# Fitting an antibody to a helix and loop of QueH

On the surface of the epoxyqueuosine reductase QueH from Dehalococcoides mccartyi, a helix bearing charged side chains runs into a loop with aromatic ones. This patch and its neighbors formed the modelled site for an antibody Fv.

Target sequence: MAPKLLLHGCCAHCTAYSFKYWQEQGFAVSVYWYNPNIHPFMEHQSRLEAMRKLSAEMGFELITEPSYHMAEYFKNVSANVDGRCRICFDMRLGQTAAYAAGHGYEYFSSSLFISPHQKHQDAVCSAEALAKETGVRFAYADLRKRYSDSRHITKPLDLYRQQYCGCVYSEYERFGKPNSPA

Starting Fv: VH: EVQLLESGGGLVQPGGSLRLSCAASGFTFSAYEMSWVRQAPGKGLEWVSSISYSGYTIYYADSVKGRFTISRDNSKNTLYLQMNSLRAEDTAVYYCARDRGFWSGYDFDYWGQGTTVTVSS VL: QAVLTQPASLSASPGASASLTCTLRSGINVGTYRIYWYQQKPGSPPQYLLRYKSDSDKQQGSGVPSRFSGSKDASANAGILLISGLQSEDEADYYCMIWYSDAYVFGGGTKLTVL

Predicted complex (target, then binder):
């Protein structure tokens, strides 16, 4: 039996190649959607719908957390907005590792590790700590040089295109400064 | 066959430094976390430090924080421990141990023979 | 208070069973931890024996005889290493270990004597 890997999907555009990579490594891969960091709710739903379209196209199982947990996100990050990225990784990867532990997944990973725009070392540190705590193995590959391969897969599908990392803090950072693009 | 071969131990005065090495063979070194564990003469086992297979996550025992630095060179299949500001209580046999791996392996499932560090004036 | 406490020594007869305990400090629940066990003979490095969290989450080390097994005693807040059918070569020091608070923590070890 192929070993089971639960892949946290941060967005469809990052997930396409990440899923293909782990499938090619011999894993039975399911994608897990838990992204309380995406605001507002309608943006979250637009990105989730893109992921559902990708799931249908690529044939992977998509597991969605029933609750959005937006309020918990803000509770956890509001006292330390400058350090929020590590807290965000701990929430998303922690839920993924916990789901993996409770549902017979020997491994977990994330599409975060293909993104050239994430704090890669912080995400790796978060996942490694969660692996020790939960006993689920962290499957790591640095896929940052393969992001264009993921876009090659998703571009023909005409998926919703996100314009900021996900949270309202990142939206303001990108668009709220004088002379920022509209 | 998994082999772990420590070297670099010796006699050193308090405040001195030593660098331990552990040469690994018989397994894909870059796929495993690695650790140092020490044992003072006639005493039990004490964990010293661990480093993830990627090198991004490092842990130290409180007794060695700020004095010891763990590192690895995956291209040379070698684990290192730089020990500075050595104290008499650092006197021990230092074991290189393989930790959990990407595909397999369990915490400290293989150990080297150890290298002896003696800190004495 | 030590995180893990093991009795310093234990004696048992050949062919009998020995039950080695590893007690967690009050406030740390044994049920949530994987407990690792190691055997060390004089002049040799430790050898991995097994780990135990539950009957569905356990693992026997390579080449370790089935007469070595792990369990837990929840009422005593302890991990248990059971060695049945004791043989003279089982005379050794035995250590338990957990991952706790960003550190590996060993117990003080139990010297098992086979009389």
């Amino acid at each position: 039996m192929a070993p089971k890997l639960l892949l946290h999907g941060c967005c469809a555009h990052c997930t396409a190649y990440s899923f293909k990579y782990w499938q090619e490594q011999g894993f039975a891969v399911s994608v897990y959607w838990y992204n309380p960091n995406i605001h507002p709710f309608m943006e979250h739903q637009s990105r989730l719908e893109a992921m559902r379209k990708l799931s249908a196209e690529m044939g992977f199982e998509l597991i969605t957390e029933p609750s959005y947990h937006m309020a918990e996100y803000f509770k956890n990050v509001s006292a330390n907005v400058d350090g929020r990225c590590r807290i965000c990784f701990d929430m998303r990867l922690g839920q993924t590792a916990a789901y993996a532990a409770g549902h017979g997944y020997e491994y977990f990973s994330s599409s975060l590790f293909i993104s050239p725009h994430q704090k890669h070392q912080d995400a790796v540190c978060s996942a490694e700590a969660l692996a020790k705590e939960t006993g689920v193995r962290f499957a790591y590959a640095d896929l940052r040089k393969r992001y264009s391969d993921s876009r090659h897969i998703t571009k023909p599908l005409d998926l919703y295109r996100q314009q900021y990392c996900g949270c309202v803090y990142s939206e303001y950072e990108r668009f709220g400064k004088p002379n920022s693009p509209a | 066959e998994v082999q772990l071969l420590e070297s670099g131990g010796g006699l050193v005065q308090p405040g001195g430094s030593l660098r331990l090495s552990c040469a690994a063979s018989g397994f894909t070194f870059s796929a495993y976390e690695m650790s140092w564990v020490r044992q003072a003469p006639g005493k039990g086992l004490e964990w010293v430090s661990s480093i993830s297979y990627s090198g991004y996550t490092i842990y130290y025992a409180d007794s060695v924080k700020g004095r010891f630095t763990i590192s690895r060179d995956n291209s040379k299949n070698t684990l290192y421990l730089q020990m500075n500001s050595l104290r008499a209580e650092d006197t021990a046999v230092y074991y290189c141990a393989r930790d959990r791996g990407f595909w397999s392996g369990y915490d400290f499932d293989y150990w080297g023979q150890g290298t002896t560090v003696t800190v004495s004036s | 208070q030590a995180v893990l406490t093991q009795p310093a020594s234990l004696s048992a007869s050949p062919g009998a069973s020995a039950s080695l305990t590893c007690t967690l400090r009050s406030g740390i629940n044994v049920g949530t931890y994987r407990i690792y066990w190691y055997q060390q003979k004089p002049g040799s490095p430790p050898q991995y024996l097994l780990r135990y969290k539950s009957d569905s989450d356990k693992q026997q080390g390579s080449g370790v005889p089935s007469r070595f097994s792990g369990s837990k005693d929840a009422s005593a807040n302890a991990g248990i290493l059971l060695i049945s059918g004791l043989q003279s070569e089982d005379e050794a020091d035995y250590y338990c270990m957990i991952w706790y608070s960003d550190a590996y923590v060993f117990g003080g070890g139990t010297k098992l004597t086979v009389l």

All structures, and the direction of every change in binding, were computed and were not checked by experiment. Antibody residues carry H: or L: for the heavy or light chain and are numbered sequentially along each chain, while QueH residues have no prefix. Each variant was built on and compared with the baseline, the best design up to that point.

## The heavy chain against the helix

The first variant combined H:S50D, H:F102L, L:K53R and L:D102K, and it ranked far higher than the start. The starting Fv could not be placed reliably on QueH, but now H:Asp50 formed a salt bridge with Lys132. H:Leu102 grazed Tyr107, Arg137, Phe138 and Tyr140, L:Arg53 brushed Ala101, and L:Lys102 had no lasting partner. The charge pair was a plausible anchor, although its effect was not isolated. All four mutations entered the baseline.

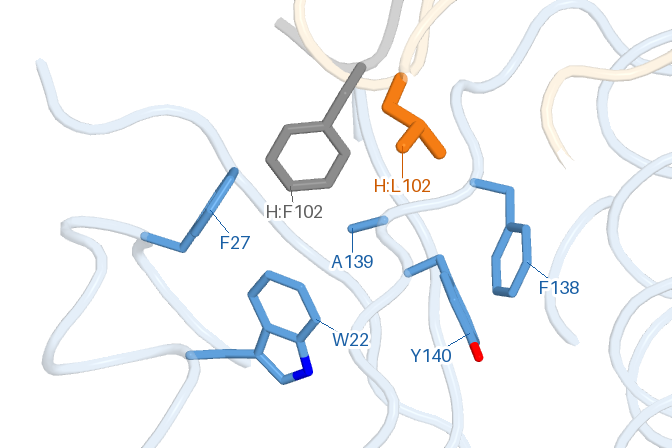
H:F102L, with the old side chain in gray, the new one in orange, and QueH residues Trp22, Phe27, Phe138, Ala139 and Tyr140 in blue. Throughout, dashed lines are the polar contacts of just the one model drawn; the description keeps to bonds found in a majority of the models.

Next came H:Y53S with the reversion L:R53K, a pair predicted to improve binding greatly. H:Tyr53 in CDR-H2 had rested against Glu128, Phe138 and Tyr140, whereas serine only skimmed Glu128. The light chain gave up its faint touch on Ala101. Less contact thus went with a better result, perhaps because the bulky ring had crowded the place where helix and loop lie together. Both mutations were kept.

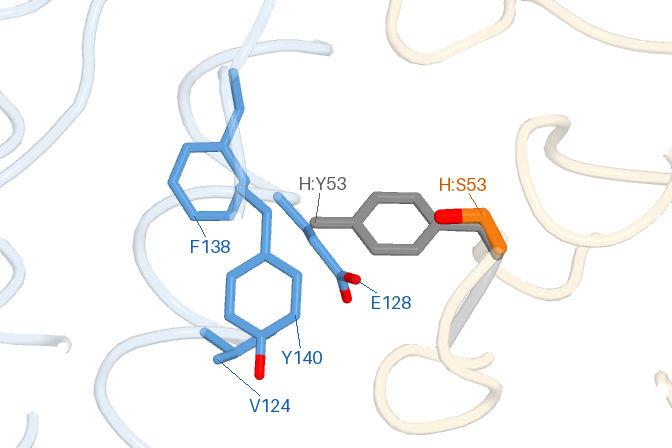
H:Y53S beside Val124, Glu128, Phe138 and Tyr140 of QueH.

With H:A31K, H:Y56W and H:Y106D, the ranking was essentially unchanged. H:Trp56 kept the tyrosine's packing against Gln121 and Val124, and its larger ring also reached His120. H:Asp106 lost the tyrosine's slight contact with Arg137, and neither H:Ala31 nor H:Lys31 engaged the target. The effects may have been small or may have cancelled, and the baseline stayed as it was.

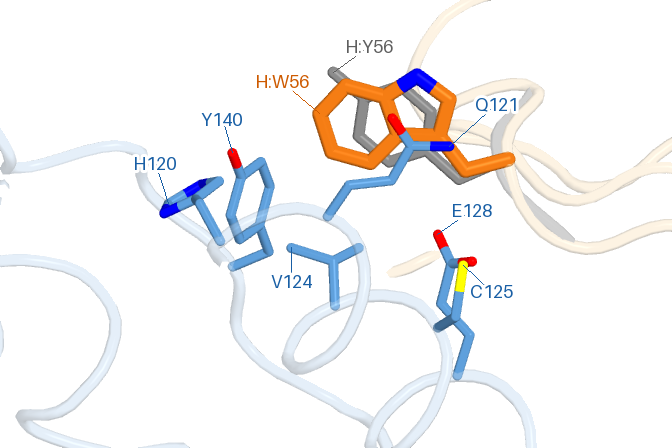
H:Y56W with His120, Gln121, Val124, Cys125, Glu128 and Tyr140.

## Around Lys132 and the end of the helix

H:E33D together with L:W99Q was computed to be strongly unfavorable. In the baseline, H:Glu33 formed a salt bridge with Lys132, while L:Trp99 lay against that lysine and hydrogen-bonded to Glu133. The variant had no dependable docked arrangement. Aspartate keeps the charge with a shorter reach, and glutamine lacks a broad ring to cover the lysine's carbon chain, so either could have undermined the site. Neither was kept.

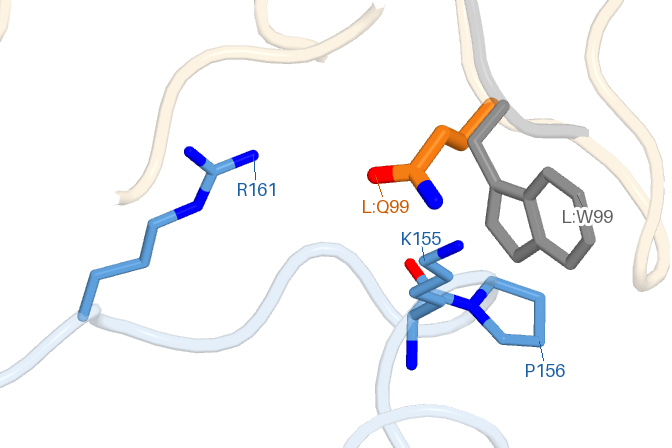
L:W99Q, with the old binder superimposed on the new pose, near Lys155, Pro156 and Arg161.

A variant carrying L:R34W and L:Y104W ranked far lower and was discarded. L:Trp34 preserved the hydrogen bond to the Thr134 backbone and added packing against Gly135. However, L:Tyr104 had both hydrogen-bonded to Lys132 and leaned on it, and its replacement hardly reached that residue. L:Trp99 also traded its hydrogen bond to Glu133 for packing, and H:Trp103 no longer lay against Tyr107. A looser hold on Lys132 was one likely cost.

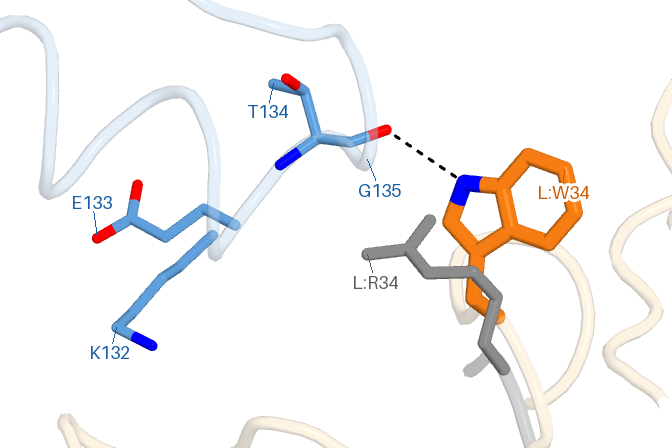
L:R34W alongside Lys132, Glu133, Thr134 and Gly135.

## CDR-H1 and the His120 edge

Pairing H:A31H with H:Y56W was predicted to improve binding, and both joined the baseline. Tryptophan again extended the contact from Gln121 and Val124 to His120, while H:His31, like alanine, made no persistent contact. Wider coverage of the helix was the visible explanation, although the histidine could have contributed indirectly.

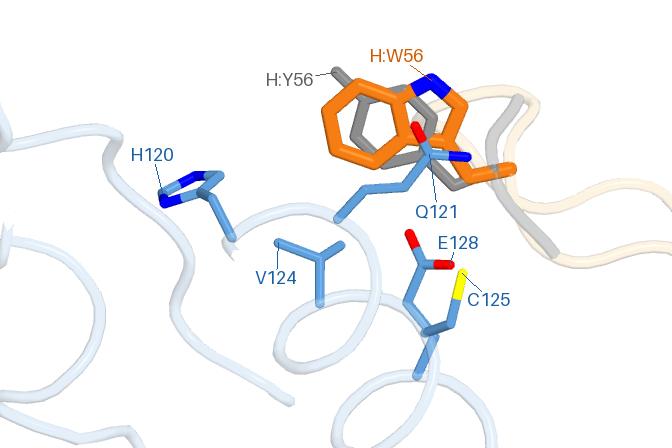
H:Y56W next to His120, Gln121, Val124, Cys125 and Glu128.

On its own, H:H31K ranked slightly lower. Neither side chain had a steady partner on QueH, but H:Trp103 lost its packing against Ala139. That suggested a small indirect shift, which the local contacts did not explain. Histidine stayed.

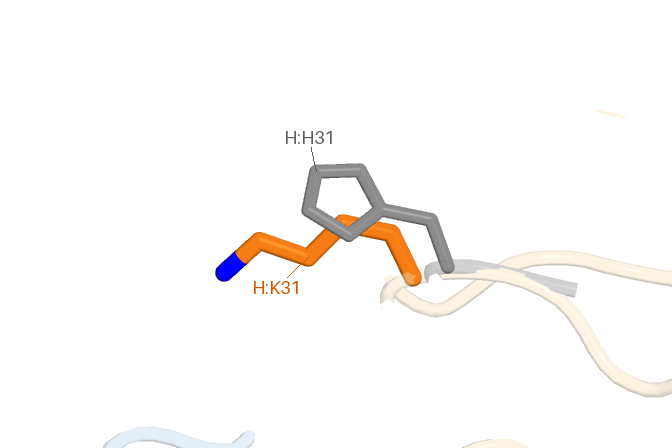
H:H31K, with no QueH residue near enough to be drawn.

The reversion H:W56Y, combined with L:R34T, was predicted to impair binding severely and was dropped. H:Trp56 had covered His120, Gln121 and Val124, and L:Arg34 had hydrogen-bonded to the Thr134 backbone. Without them, the placement of the Fv became uncertain. Because earlier baselines had docked with H:Tyr56, suspicion fell on threonine, which was probably too short to replace the arginine's bond.

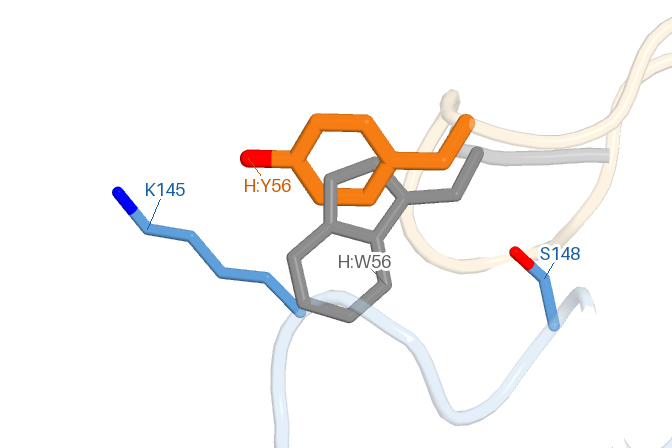
H:W56Y, with the old binder overlaid on the new pose, near Lys145 and Ser148.

## CDR-H3 along the Arg137 loop

H:Y106D and L:D57N were computed to be slightly favorable together, and both were carried forward. The light touch of H:Tyr106 on Arg137 disappeared, and neither new residue held a contact. Meanwhile, H:Arg100 left Lys132 and the Ala131 backbone to lie against Gly135 and hydrogen-bond to its backbone. Relief of repulsion with Lys132 may have helped, though the arginine now sat near the equally positive Arg137.

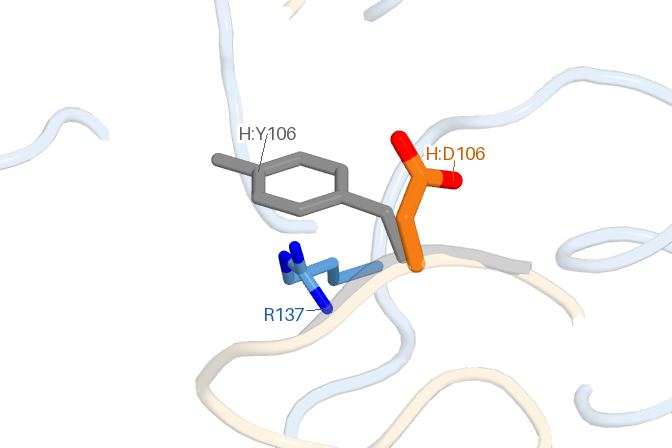
H:Y106D shown with Arg137 of QueH.

Combining H:H31K with H:D106E left predicted binding about the same. The longer glutamate just reached Arg137, H:Lys31 remained unengaged, and H:Asp99 lost a salt bridge with Lys132. A small benefit from glutamate might have offset the small cost seen earlier for lysine. The baseline did not change.

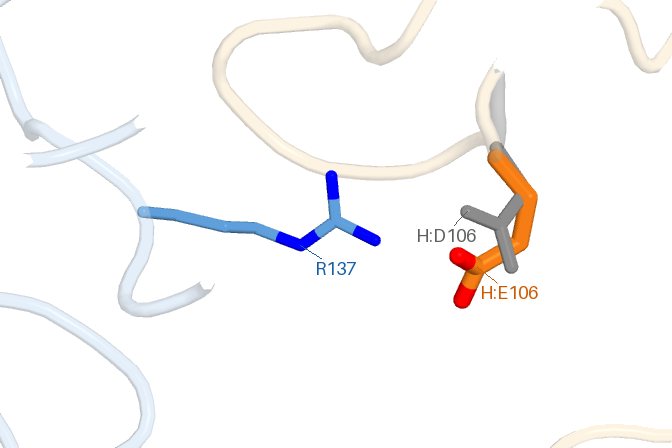
H:D106E in relation to Arg137.

The variant with H:H31K, H:L102Y and L:N57D ranked far lower. Leucine had only skimmed Tyr107, Arg137 and Phe138, whereas H:Tyr102 hydrogen-bonded to Glu128 and pressed against Phe138 and Tyr140. The other two sites stayed out of contact. Some neighbors gained interactions, but packing was lost between H:Trp56 and His120, H:Thr57 and Glu128, and H:Tyr59 and Lys132. The larger ring may have displaced CDR-H2 along the helix. None of the three was retained.

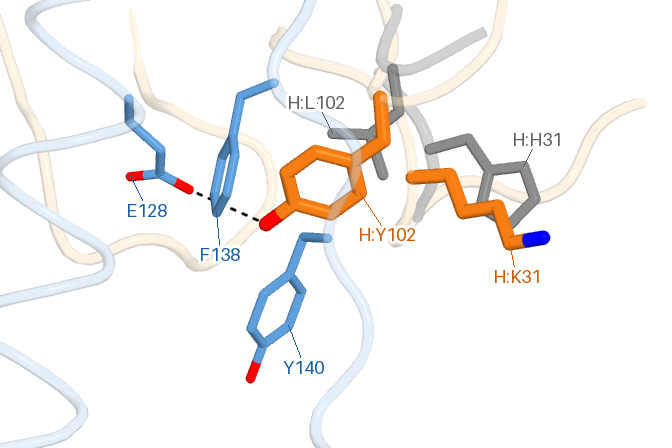
H:L102Y and H:H31K, with Glu128, Phe138 and Tyr140.

H:S104K plus H:D106E was computed to be unfavorable and was set aside. H:Glu106 gained a salt bridge with Arg137, and H:Lys104 kept the backbone hydrogen bond that serine had made to it, but H:Trp56 slipped off His120. A long, positive side chain near Arg137 may have cost more than the new charge pair returned.

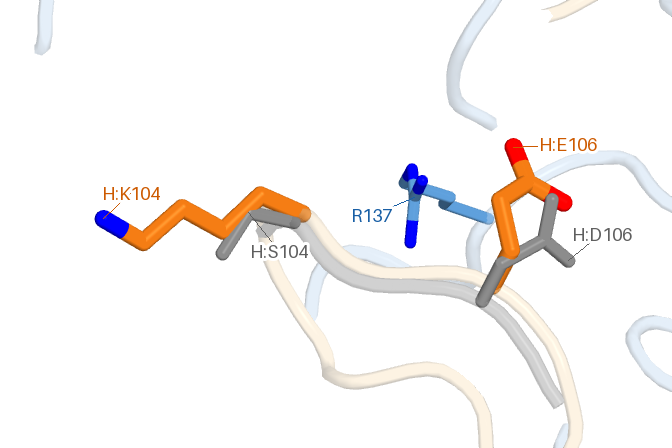
H:S104K and H:D106E, drawn with Arg137.

Introducing H:H31K with H:D106F was predicted to impair binding greatly, so the baseline stood. Phenylalanine made only glancing contact with Arg137, and the lysine made none that lasted. H:Arg100 regained its bond to the Ala131 backbone but stopped packing against Arg137, and H:Trp103 lost Trp22 and Phe27. Removing the acid may have rearranged CDR-H3. Since tyrosine had been tolerated here earlier, ring size alone did not explain so large a drop.

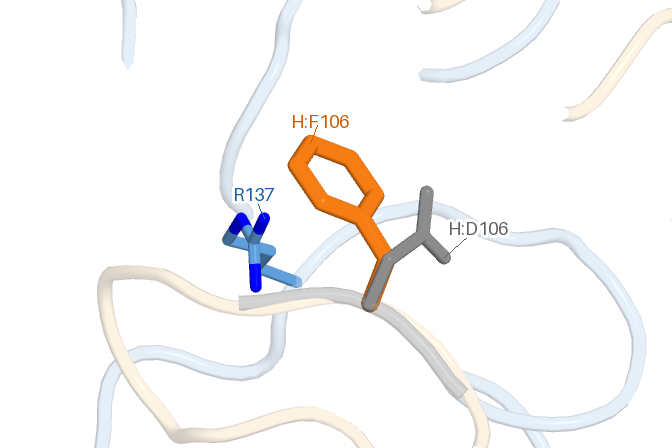
H:D106F viewed with Arg137.

## Between Glu128 and Tyr140

A variant bearing H:H31D, H:S54T, H:D106E and L:T32K ranked higher and became the baseline. H:Thr54 kept serine's hydrogen bond to Glu128 and added packing against Tyr140, as its extra methyl group would allow. H:Glu106 lightly touched Arg137, while H:Asp31 and L:Lys32, like their predecessors, had no stable contacts. Threonine offered the clearest structural gain, but the credit belonged to the set.

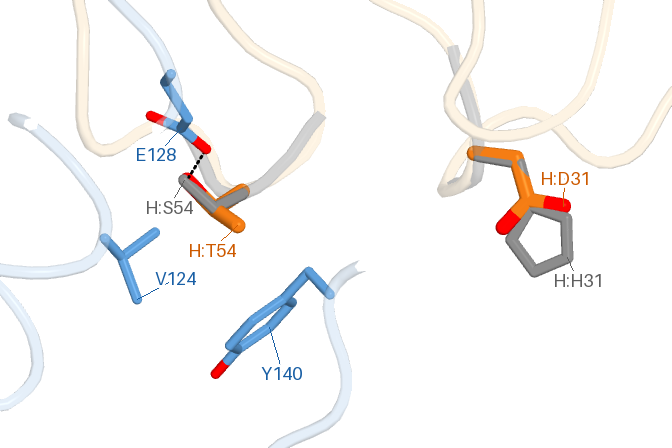
H:S54T and H:H31D, with Val124, Glu128 and Tyr140.

The single mutation H:L102I was computed to be slightly unfavorable. Isoleucine kept leucine's faint contacts with Tyr107, Arg137 and Phe138 and also brushed Ala139 and Tyr140. H:Glu106 gained a salt bridge with Arg137, and L:Tyr104 settled against Lys132. These gains did not explain the dip, though branching close to the backbone may have suited the loop less well. Leucine remained.

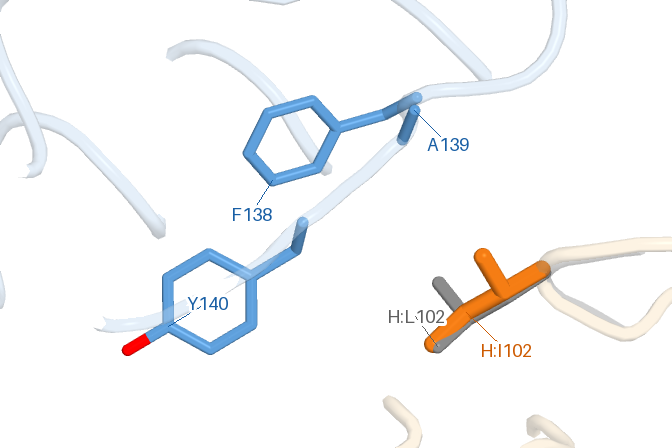
H:L102I beside Phe138, Ala139 and Tyr140.

H:T54S, H:L102Y and H:S104K together ranked lower and were not adopted. H:Ser54 bonded to Glu128 through both side chain and backbone but lost Tyr140. H:Tyr102 again engaged Glu128, Phe138 and Tyr140, and H:Lys104 kept the backbone bond to Arg137. Elsewhere, H:Asp50 lost its salt bridge with Lys132, and H:Thr57 its packing against Glu128. As before, the tyrosine's contacts seemed to come at the expense of CDR-H2, although it was never tested alone.

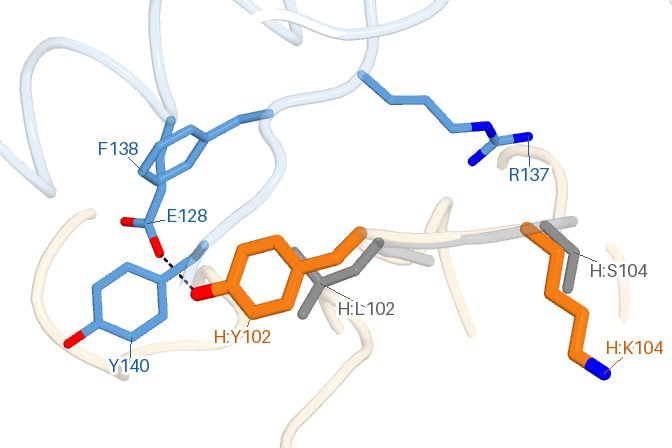
H:L102Y and H:S104K, with Glu128, Arg137, Phe138 and Tyr140.

## The whole interface

The best design overall was the variant that added H:H31D, H:S54T, H:D106E and L:T32K. It ranked far higher than the start and had a confidently predicted interface. In all, it carried H:A31D, H:S50D, H:Y53S, H:S54T, H:Y56W, H:F102L, H:Y106E, L:T32K, L:D57N and L:D102K.

Final Fv: VH: EVQLLESGGGLVQPGGSLRLSCAASGFTFSDYEMSWVRQAPGKGLEWVSDISSTGWTIYYADSVKGRFTISRDNSKNTLYLQMNSLRAEDTAVYYCARDRGLWSGEDFDYWGQGTTVTVSS VL: QAVLTQPASLSASPGASASLTCTLRSGINVGKYRIYWYQQKPGSPPQYLLRYKSDSNKQQGSGVPSRFSGSKDASANAGILLISGLQSEDEADYYCMIWYSKAYVFGGGTKLTVL

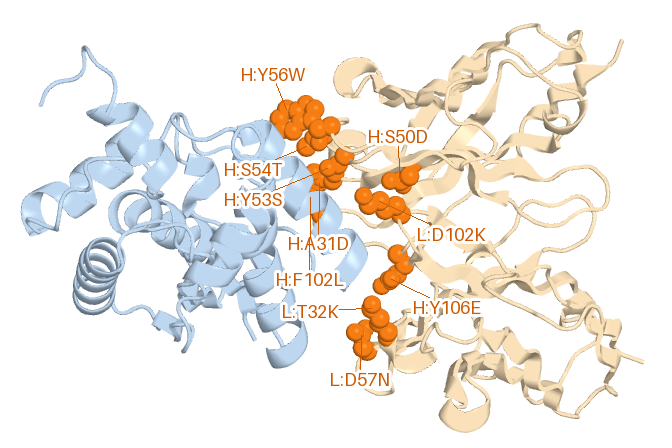
The final complex, with QueH in pale blue, the Fv in pale orange and side chains that differ from the start as orange spheres.

The predictions favored surrounding Lys132 with acids, H:Glu33 and H:Asp50, and with the aromatic H:Tyr59, L:Trp99 and L:Tyr104, while the long L:Arg34 reached the target backbone. Glu128 was served by the small hydroxyl side chains of H:Ser52, H:Thr54 and H:Thr57, with a small H:Ser53 among them. Large rings suited the edges, H:Trp56 against His120, Gln121 and Val124, and H:Trp103 against Trp22, Tyr107 and Ala139. Arg137 was held by the backbones of H:Gly101, H:Ser104 and H:Gly105, with an acid apparently preferred at H:106.

The predictions disfavored variants that altered the residues already holding Lys132, shortened L:Arg34, or placed tyrosine at H:102, lysine at H:104 or phenylalanine at H:106, although all of these were tested in combinations. On this surface, an added contact was generally not favored when it came with the loss of established ones.